The starting design was a 117-residue nanobody directed at an RNA pseudouridine synthase from Planctomycetota, modelled with all three CDRs and part of its framework against the target. All structures and binding effects described here were computed estimates that would need experimental confirmation.

Target sequence: MHEPRVLFERSGVIALAKPPGLATQAPPGIDSVERWLRGRLAPGAYLGIPHRLDRAVSGVLLMAATPRAARQLSRQFERRLVAKHYLAIVECRGDLPPSAAGAEWHDQVVKVPDEARARLADAAEGKLALTVARTLAADVPAAGRAILGLEPRTGRMHQLRLQAAARGLPIVGDRLYDPAADTDWSGPAAEAGIEPPIALHAWRIGFRDPDTGADVVAEVPLPDSWPAPARAAVS

Starting nanobody sequence: QVQLQESGGGLVQAGGSLRLSCKASGITSRINFMTWYRQAPGKERELVALIGRAGITDTVDSVKGRFTISRDNVQNTVYLEMNNLKPEDTAVYYCNASAAGSWIEYWGQGTQVTVSS

This is the structural model for those sequences.
């Protein structure tokens, strides 16, 4: 819908707000955050992409303007030293997680061959997916829905979407993992072969400055497209 | 505000065993994952093992079968049982805790483990 926005640049890290519906990276001819940013950098400038958000997901995205920052950020992700906090609106078809310490969601996840999706698997087949899920507000923005805080400790394909759906708490608008998904959130974009936006937002990311080692937090407020009650409930 | 205190490090011969402890104090009700990291001289800090409040564990391949992480939720203490120690396990071992809703992680001061050959 809208363009990315640069939040700040420091020590070779570029923190961005990614709008929903825009891919992090894409083949030539298709818009992406990478393409948008390269158009605003000097010709030949380095750009590293140590992590990605799904096209459908909004929120904070880190990129690297130097090879050193790219290596340092990538190592932080690999060693699980990056704190990631997502907000989601979910349909409440299953039990909500507790509000304080939350529930520990653990699953084995595999990519489905030749499809842009993942599924749950047994321990011999999959890769471990770990998330802490907390209920932040029940019956918000409406009865039968809730706002969850989701804190993944791993980064498997579609991890949060799959884990939530498997517990009867599918993310609103997520037609890939919820066959009953409401079209009003995302509209009919699925017919165009482009995954529509879903109610999942990468709210905050905590990492270490590649040069100084200081703790840095990047935050993207909830988009204006989220209902006002949901935006008000997260403060 | 979580404070972490490690203990149990020391000097041990190759093939020996040690048990590290990390006690959490302060506002501990939101702690979910507690993790042991280690840092050898001149190297970067690396993950060793992690345990959730519900007992789910994840241990790196290099120590699988030799190190066991466990947790006492009543005492707010996490343990690392280290068996068949090797000189390459020599490092400062750091306890780490992540709390639900916190974007930063808490760290202890570290405890030295030295394995002589």
């Amino acid at each position: 819908m809208h363009e990315p926005r640069v939040l700040f640049e420091r020590s070779g890290v570029i923190a961005l707000a990614k709008p929903p519906g825009l891919a992090t990276q894409a083949p030539p001819g298709i818009d992406s955050v990478e393409r948008w940013l390269r158009g605003r950098l000097a010709p030949g400038a380095y750009l590293g992409i140590p992590h990605r958000l799904d096209r459908a997901v909004s929120g904070v995205l880190l990129m690297a303007a130097t090879p050193r920052a790219a290596r340092q950020l990538s190592r932080q992700f690999e060693r699980r030293l990056v704190a990631k906090h997502y907000l989601a609106i979910v349909e409440c078809r299953g039990d909500l997680p507790p509000s304080a310490a939350g529930a520990e969601w653990h699953d084995q996840v595999v990519k489905v061959p030749d499809e842009a999706r993942a599924r749950l698997a047994d321990a011999a087949e999959g890769k471990l997916a770990l998330t802490v899920a907390r209920t932040l507000a029940a019956d918000v923005p409406a009865a039968g829905r809730a706002i969850l805080g989701l804190e993944p400790r791993t980064g498997r394909m579609h991890q949060l979407r799959l884990q939530a759906a498997a517990r009867g708490l599918p993310i609103v608008g997520d037609r890939l993992y919820d066959p009953a998904a409401d079209t009003d959130w995302s509209g009919p974009a699925a017919e165009a072969g482009i995954e529509p936006p879903i109610a999942l937002h990468a709210w905050r990311i905590g990492f270490r400055d590649p040069d100084t080692g200081a703790d840095v937090v990047a935050e993207v407020p909830l988009p204006d497209s989220w209902p006002a009650p949901a935006r008000a409930a997260v403060s | 505000q979580v404070q972490l205190q490690e203990s149990g490090g020391g000097l041990v011969q190759a093939g020996g065993s040690l048990r590290l402890s990390c006690k959490a104090s302060g506002i501990t009700s939101r702690i979910n994952f507690m993790t042991w990291y280690r840092q050898a001289p001149g190297k970067e800090r690396e993950l060793v093992a992690l345990i959730g409040r519900a007992g789910i564990t994840d241990t790196v391949d290099s120590v699988k079968g030799r190190f066991t992480i466990s947790r006492d939720n009543v005492q707010n203490t996490v343990y690392l049982e280290m068996n068949n120690l090797k000189p390459e396990d020599t490092a400062v071992y750091y306890c780490n805790a992540s709390a639900a809703g916190s974007w930063i992680e808490y760290w202890g001061q570290g405890t030295q483990v030295t394995v002589s050959s």

Numbering ran sequentially along each chain and followed no antibody convention. Nanobody CDR1 and CDR2 lay over the target strands bearing E104, L130 and V132, while CDR3 reached target R134, E151, R153 and V217. In the framework, Y37, E44, L47 and W107 met target R75 and the R79–L81 segment, with E44 forming salt bridges to R75 and R79.

The first trial introduced E105Q in CDR3, and predicted binding improved. Nanobody E105 had formed a salt bridge with target R153, whereas Q105 hydrogen-bonded to the backbone of target L81. An amide can donate a hydrogen bond as well as accept one, which may have suited this site better than a charge did. The mutation was carried forward.

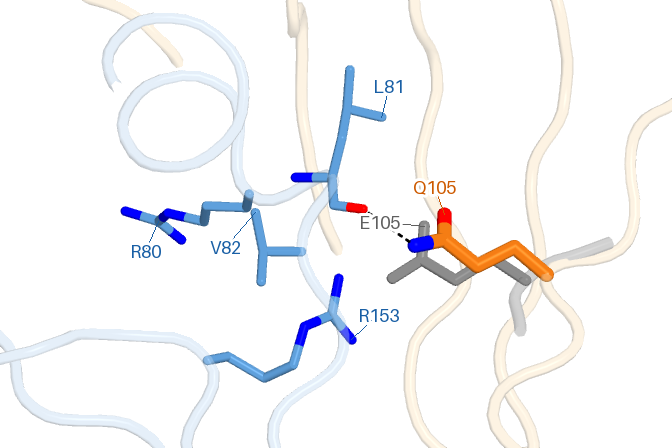
Nanobody E105Q beside target R80, L81, V82 and R153, with the old side chain gray, the new one orange and target residues blue, as in all close-ups. Throughout, dashed lines are the polar contacts of just the one model drawn; the discussion ignores those that don't recur across predictions.

In trial 2, G101H in CDR3 sharply reduced predicted binding and was discarded. Nanobody G101 had made a backbone hydrogen bond to target E151, but the variant could not be placed reliably on the target. Glycine allows backbone shapes that other residues disfavor, and the loop may have relied on that freedom.

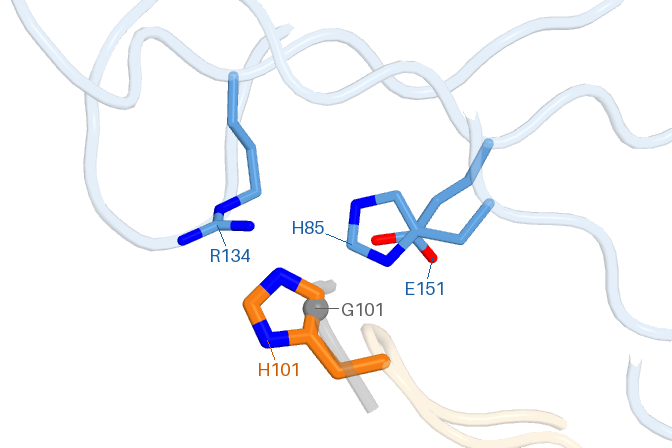
Nanobody G101H with target H85, R134 and E151.

Predicted affinity following F33I in CDR1, trial 3, was lower, so phenylalanine stayed. Nanobody F33 had rested against target E104, L130, V132 and R153, while I33 reached only E104 and V132. The smaller, branched side chain apparently could not span the surface covered by the aromatic ring.

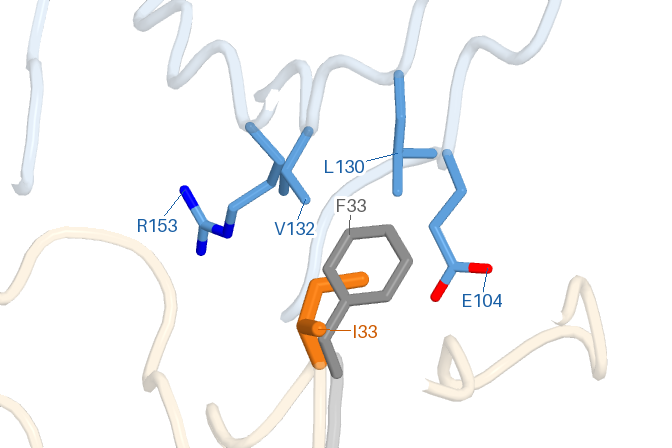
Nanobody F33I with target E104, L130, V132 and R153.

Trial 4 assessed S102D with W103R in CDR3, and the predicted effect was beneficial. Nanobody S102 had only grazed target H85, whereas D102 hydrogen-bonded to it through the backbone. R103 retained the tryptophan's packing against target R204 and V217 but lost that with H85, and placed a like charge near R204.

Elsewhere, nanobody I104 gained contact with target D215, Q105 bonded to the backbone of target R80, and nanobody R30 no longer lay near the similarly charged target R134. The loop may have settled more favorably, although neither mutation could be credited alone. Both were carried forward.

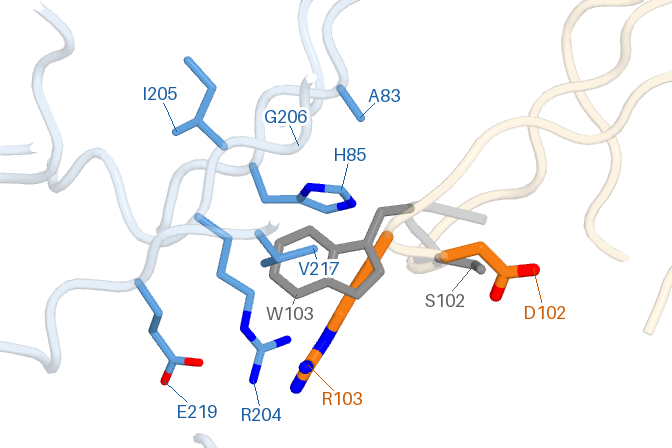
Nanobody S102D and W103R with target A83, H85, R204 and V217.

The sequence containing T35W and G101P, trial 5, was predicted to bind far more loosely and was dropped. Nanobody T35 had lightly brushed target R153, and G101 had bonded to target E151; no dependable binding arrangement emerged after the change. Proline lacks a backbone NH and tryptophan needs much more room than threonine, so either could have been responsible.

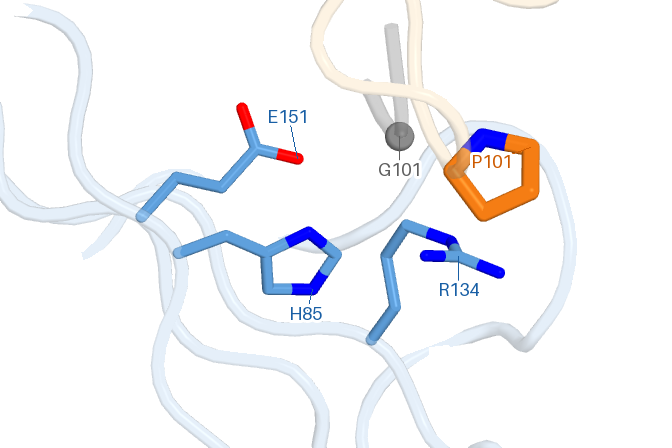
Nanobody G101P with target H85, R134 and E151.

Introducing R53P into CDR2 in trial 6 brought a steep decline in predicted binding, and arginine was retained. Nanobody R53 had hydrogen-bonded to target E104 through its backbone, while the variant's position on the target was uncertain. Proline restricts the chain and cannot donate a backbone hydrogen bond, which plausibly disturbed this attachment.

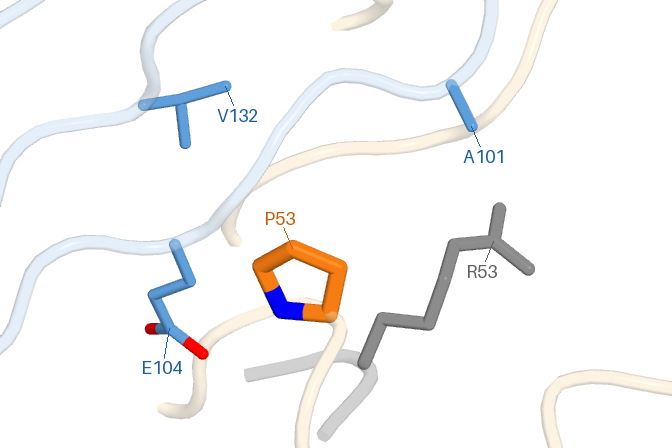
Nanobody R53P with target A101, E104 and V132.

In trial 7, N32D and G101F together greatly weakened predicted binding, and neither was kept. Nanobody N32 had hydrogen-bonded to target E104 and the A101 backbone while lying against E104 and V132, and G101 had bonded to target E151. The variant yielded no trustworthy complex. Aspartate may have been repelled by E104, or phenylalanine may have distorted CDR3, but their effects could not be separated.

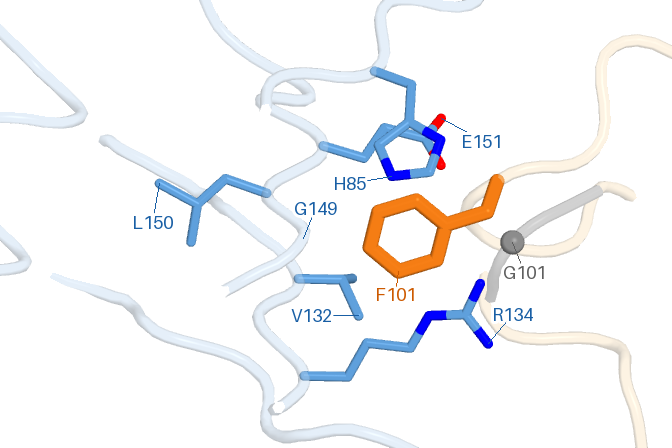
Nanobody G101F with target H85, V132, R134 and E151.

Affinity after I104F in CDR3, trial 8, was predicted to be higher. Nanobody I104 had touched only target D215, whereas F104 extended along D215, V216 and V217. The broad ring probably buried more of this strand, including nonpolar surface that isoleucine had not reached. It joined E105Q, S102D and W103R in the best design so far.

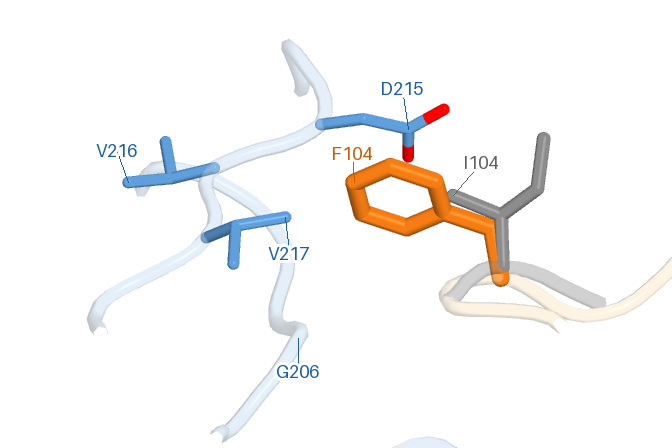
Nanobody I104F with target G206, D215, V216 and V217.

Trial 9 evaluated D102Q in CDR3, which was judged detrimental to predicted binding and set aside. Nanobody Q102 preserved the backbone hydrogen bond to target H85, so the local contact did not explain the decline. Nanobody T35 and Y37 gained hydrogen bonds to target R153, but F33 lost its packing there and R30 again approached target R134. That rearrangement may have cost more than it returned.

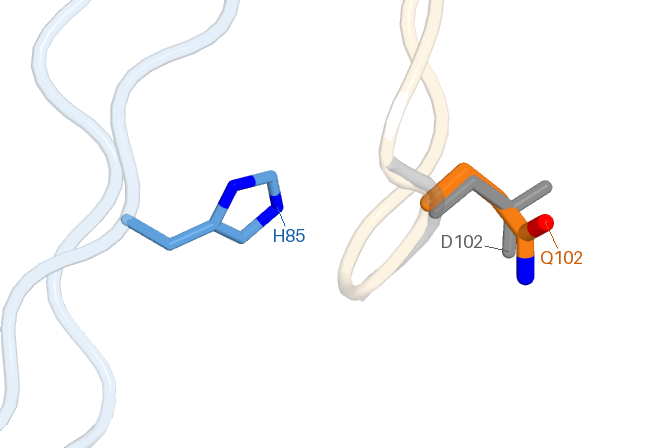
Nanobody D102Q with target H85.

The sequence carrying I31E in CDR1, trial 10, was expected to bind much less tightly and was not pursued. Nanobody I31 had made no consistent contact with the target, and the variant had no well-defined placement, leaving the loss unexplained by contacts. Isoleucine may have supported the loop from within, a role poorly suited to a charged residue.

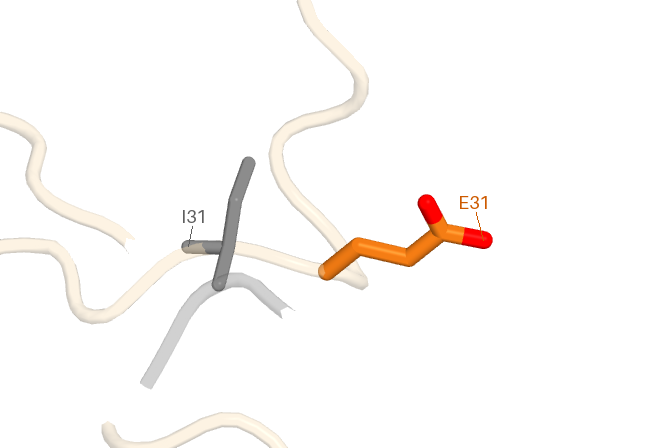
Nanobody I31E, with no target residue near enough to be drawn.

Trial 11 introduced G52N with D102Q, and predicted binding fell steeply. Nanobody G52 in CDR2 had just skimmed target E104, and D102 had bonded to target H85; the variant could not be positioned with confidence. Because D102Q alone had been less damaging, asparagine probably added a penalty, perhaps by crowding CDR2. Both mutations were discarded.

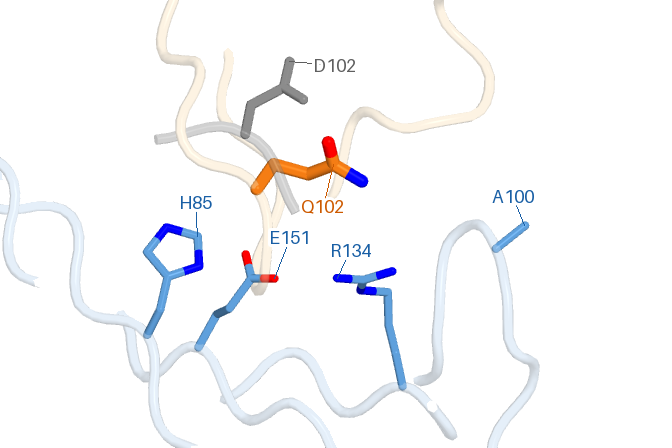
Nanobody D102Q, with the variant overlaid on the earlier design's pose, beside target H85, A100, R134 and E151.

In trial 12, S29I in CDR1 markedly reduced predicted binding, and serine was kept. Nanobody S29 had been in only marginal contact with target A101, and no credible complex was obtained with isoleucine. So slight a contact did not account for the result, although a bulky, branched residue might have altered the loop's shape.

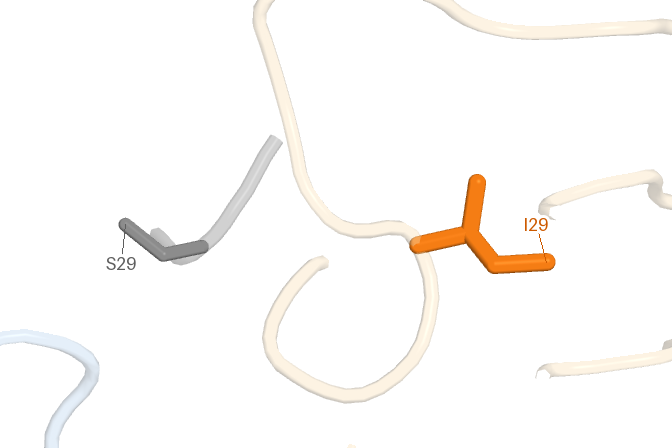
Nanobody S29I, with the variant overlaid on the earlier design's pose and no target residue close enough to be drawn.

Predicted affinity following S98L and G101H in CDR3, trial 13, was far lower, and the pair was dropped. Nanobody L98 lay against target R153 but could not reproduce the serine's hydrogen bond. H101 kept the backbone bond to target E151 and added packing and a hydrogen bond with target R134.

Nanobody R103 also gained packing with target R204, and Q105 a bond to the target L81 backbone. However, nanobody A100 lost contact with target A101 and R134, and nanobody I56 with target L130. Histidine could thus be accommodated, but perhaps only by displacing its neighbors. It had already fared poorly alone, so the contribution of S98L remained unclear.

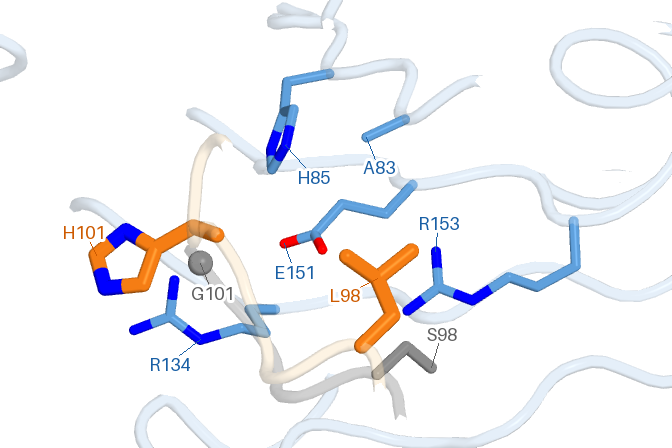
Nanobody S98L and G101H with target H85, R134, E151 and R153.

Trial 14 examined R53T with F104K, and the predicted effect was strongly detrimental, so neither was retained. Nanobody R53 had supplied a backbone bond to target E104, and F104 had covered target D215–V217; the variant's binding mode was unresolved. Lysine may have matched the valines poorly despite the nearby aspartate, or threonine may have reshaped CDR2.

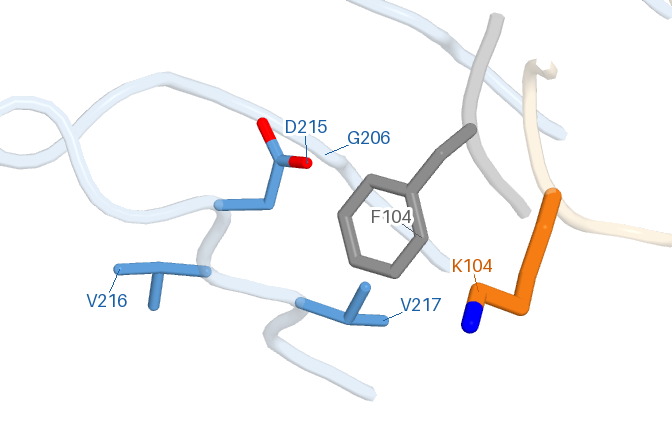
Nanobody F104K with target G206, D215, V216 and V217.

The sequence containing A54F in CDR2, trial 15, was modelled as binding far more weakly and was set aside. Nanobody A54 had made a backbone hydrogen bond to target E104, whereas F54 merely leaned against it. Nanobody I56 also lost contact with target L130, and framework R45 came near the like-charged target R208. The ring may have pushed CDR2 out of its close fit.

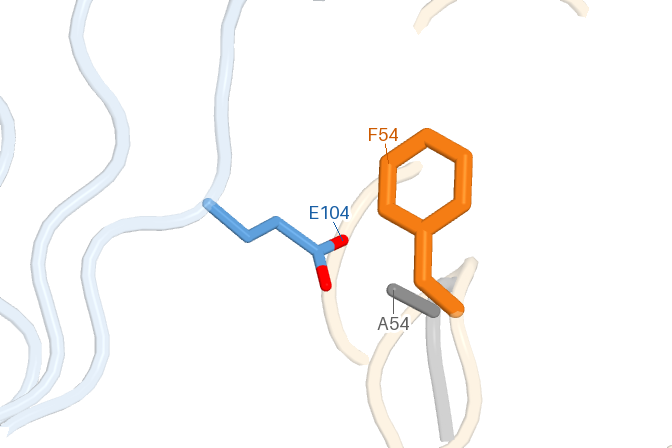
Nanobody A54F with target E104.

Introducing A100K into CDR3 in trial 16 produced a large drop in predicted binding, and alanine stayed. Nanobody A100 had nestled against target A101 and R134, but the lysine variant lacked a reliable placement. A long, positive side chain was probably disfavored by both the limited space and the neighboring arginine.

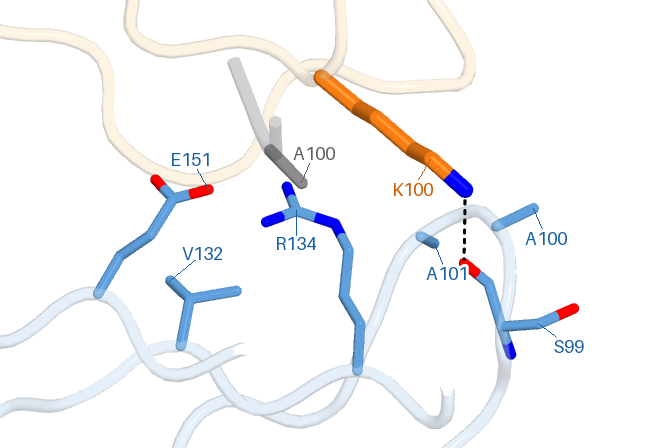
Nanobody A100K with target A101, V132, R134 and E151.

In trial 17, N32I in CDR1 reduced predicted binding and was not adopted. Nanobody I32 lay against target E104 and V132 but lost the asparagine's hydrogen bonds to E104 and the target A101 backbone. Nanobody R53 gained bonds to the backbone of target A101 and G102, yet packing was lost between nanobody I56, A100 and R103 and target L130, A101 and V217, respectively. Nanobody R45 also neared target R208. The neutral amide appeared to anchor CDR1 in a way that nonpolar contact could not.

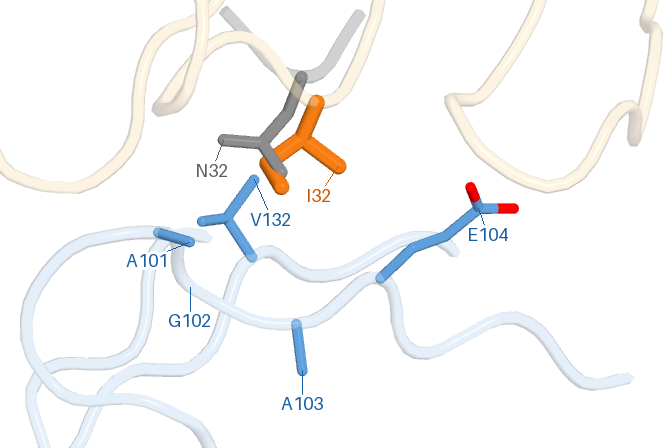
Nanobody N32I with target A101, G102, E104 and V132.

The best design overall came from trial 8 and carried S102D, W103R, I104F and E105Q. It was predicted to bind far better than the starting nanobody, with a confidently modelled interface.

Final nanobody sequence: QVQLQESGGGLVQAGGSLRLSCKASGITSRINFMTWYRQAPGKERELVALIGRAGITDTVDSVKGRFTISRDNVQNTVYLEMNNLKPEDTAVYYCNASAAGDRFQYWGQGTQVTVSS

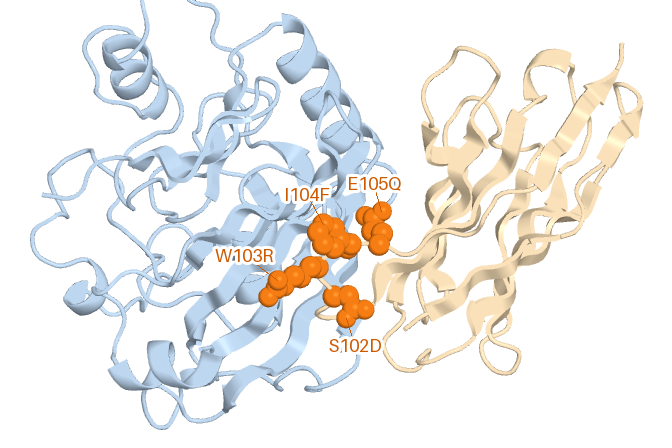
The whole final complex, with the target pale blue, the nanobody pale orange and side chains that differ from the start as orange spheres.

The predictions favored an aromatic residue at nanobody position 104 along target D215–V217, a neutral amide at 105 beside target R80 and L81, and aspartate over glutamine at 102, with R103 supported only in combination with D102. In CDR1, they favored the F33 ring across target L130, V132 and R153, and the N32 amide bonding to target E104 and A101. Nanobody Y37, E44, L47, D58 and W107 engaged the target R75–L81 region, although their importance was untested.

Elsewhere, the predictions favored keeping nanobody A54, A100 and G101 small and preserving the backbone bonds to target E104 and E151. They argued against proline at nanobody position 53, lysine beside target R134, and bulk at 29 or negative charge at 31, even though those two CDR1 positions made little contact. Added contacts tended to be unfavorable when they came at the expense of existing packing and hydrogen bonds.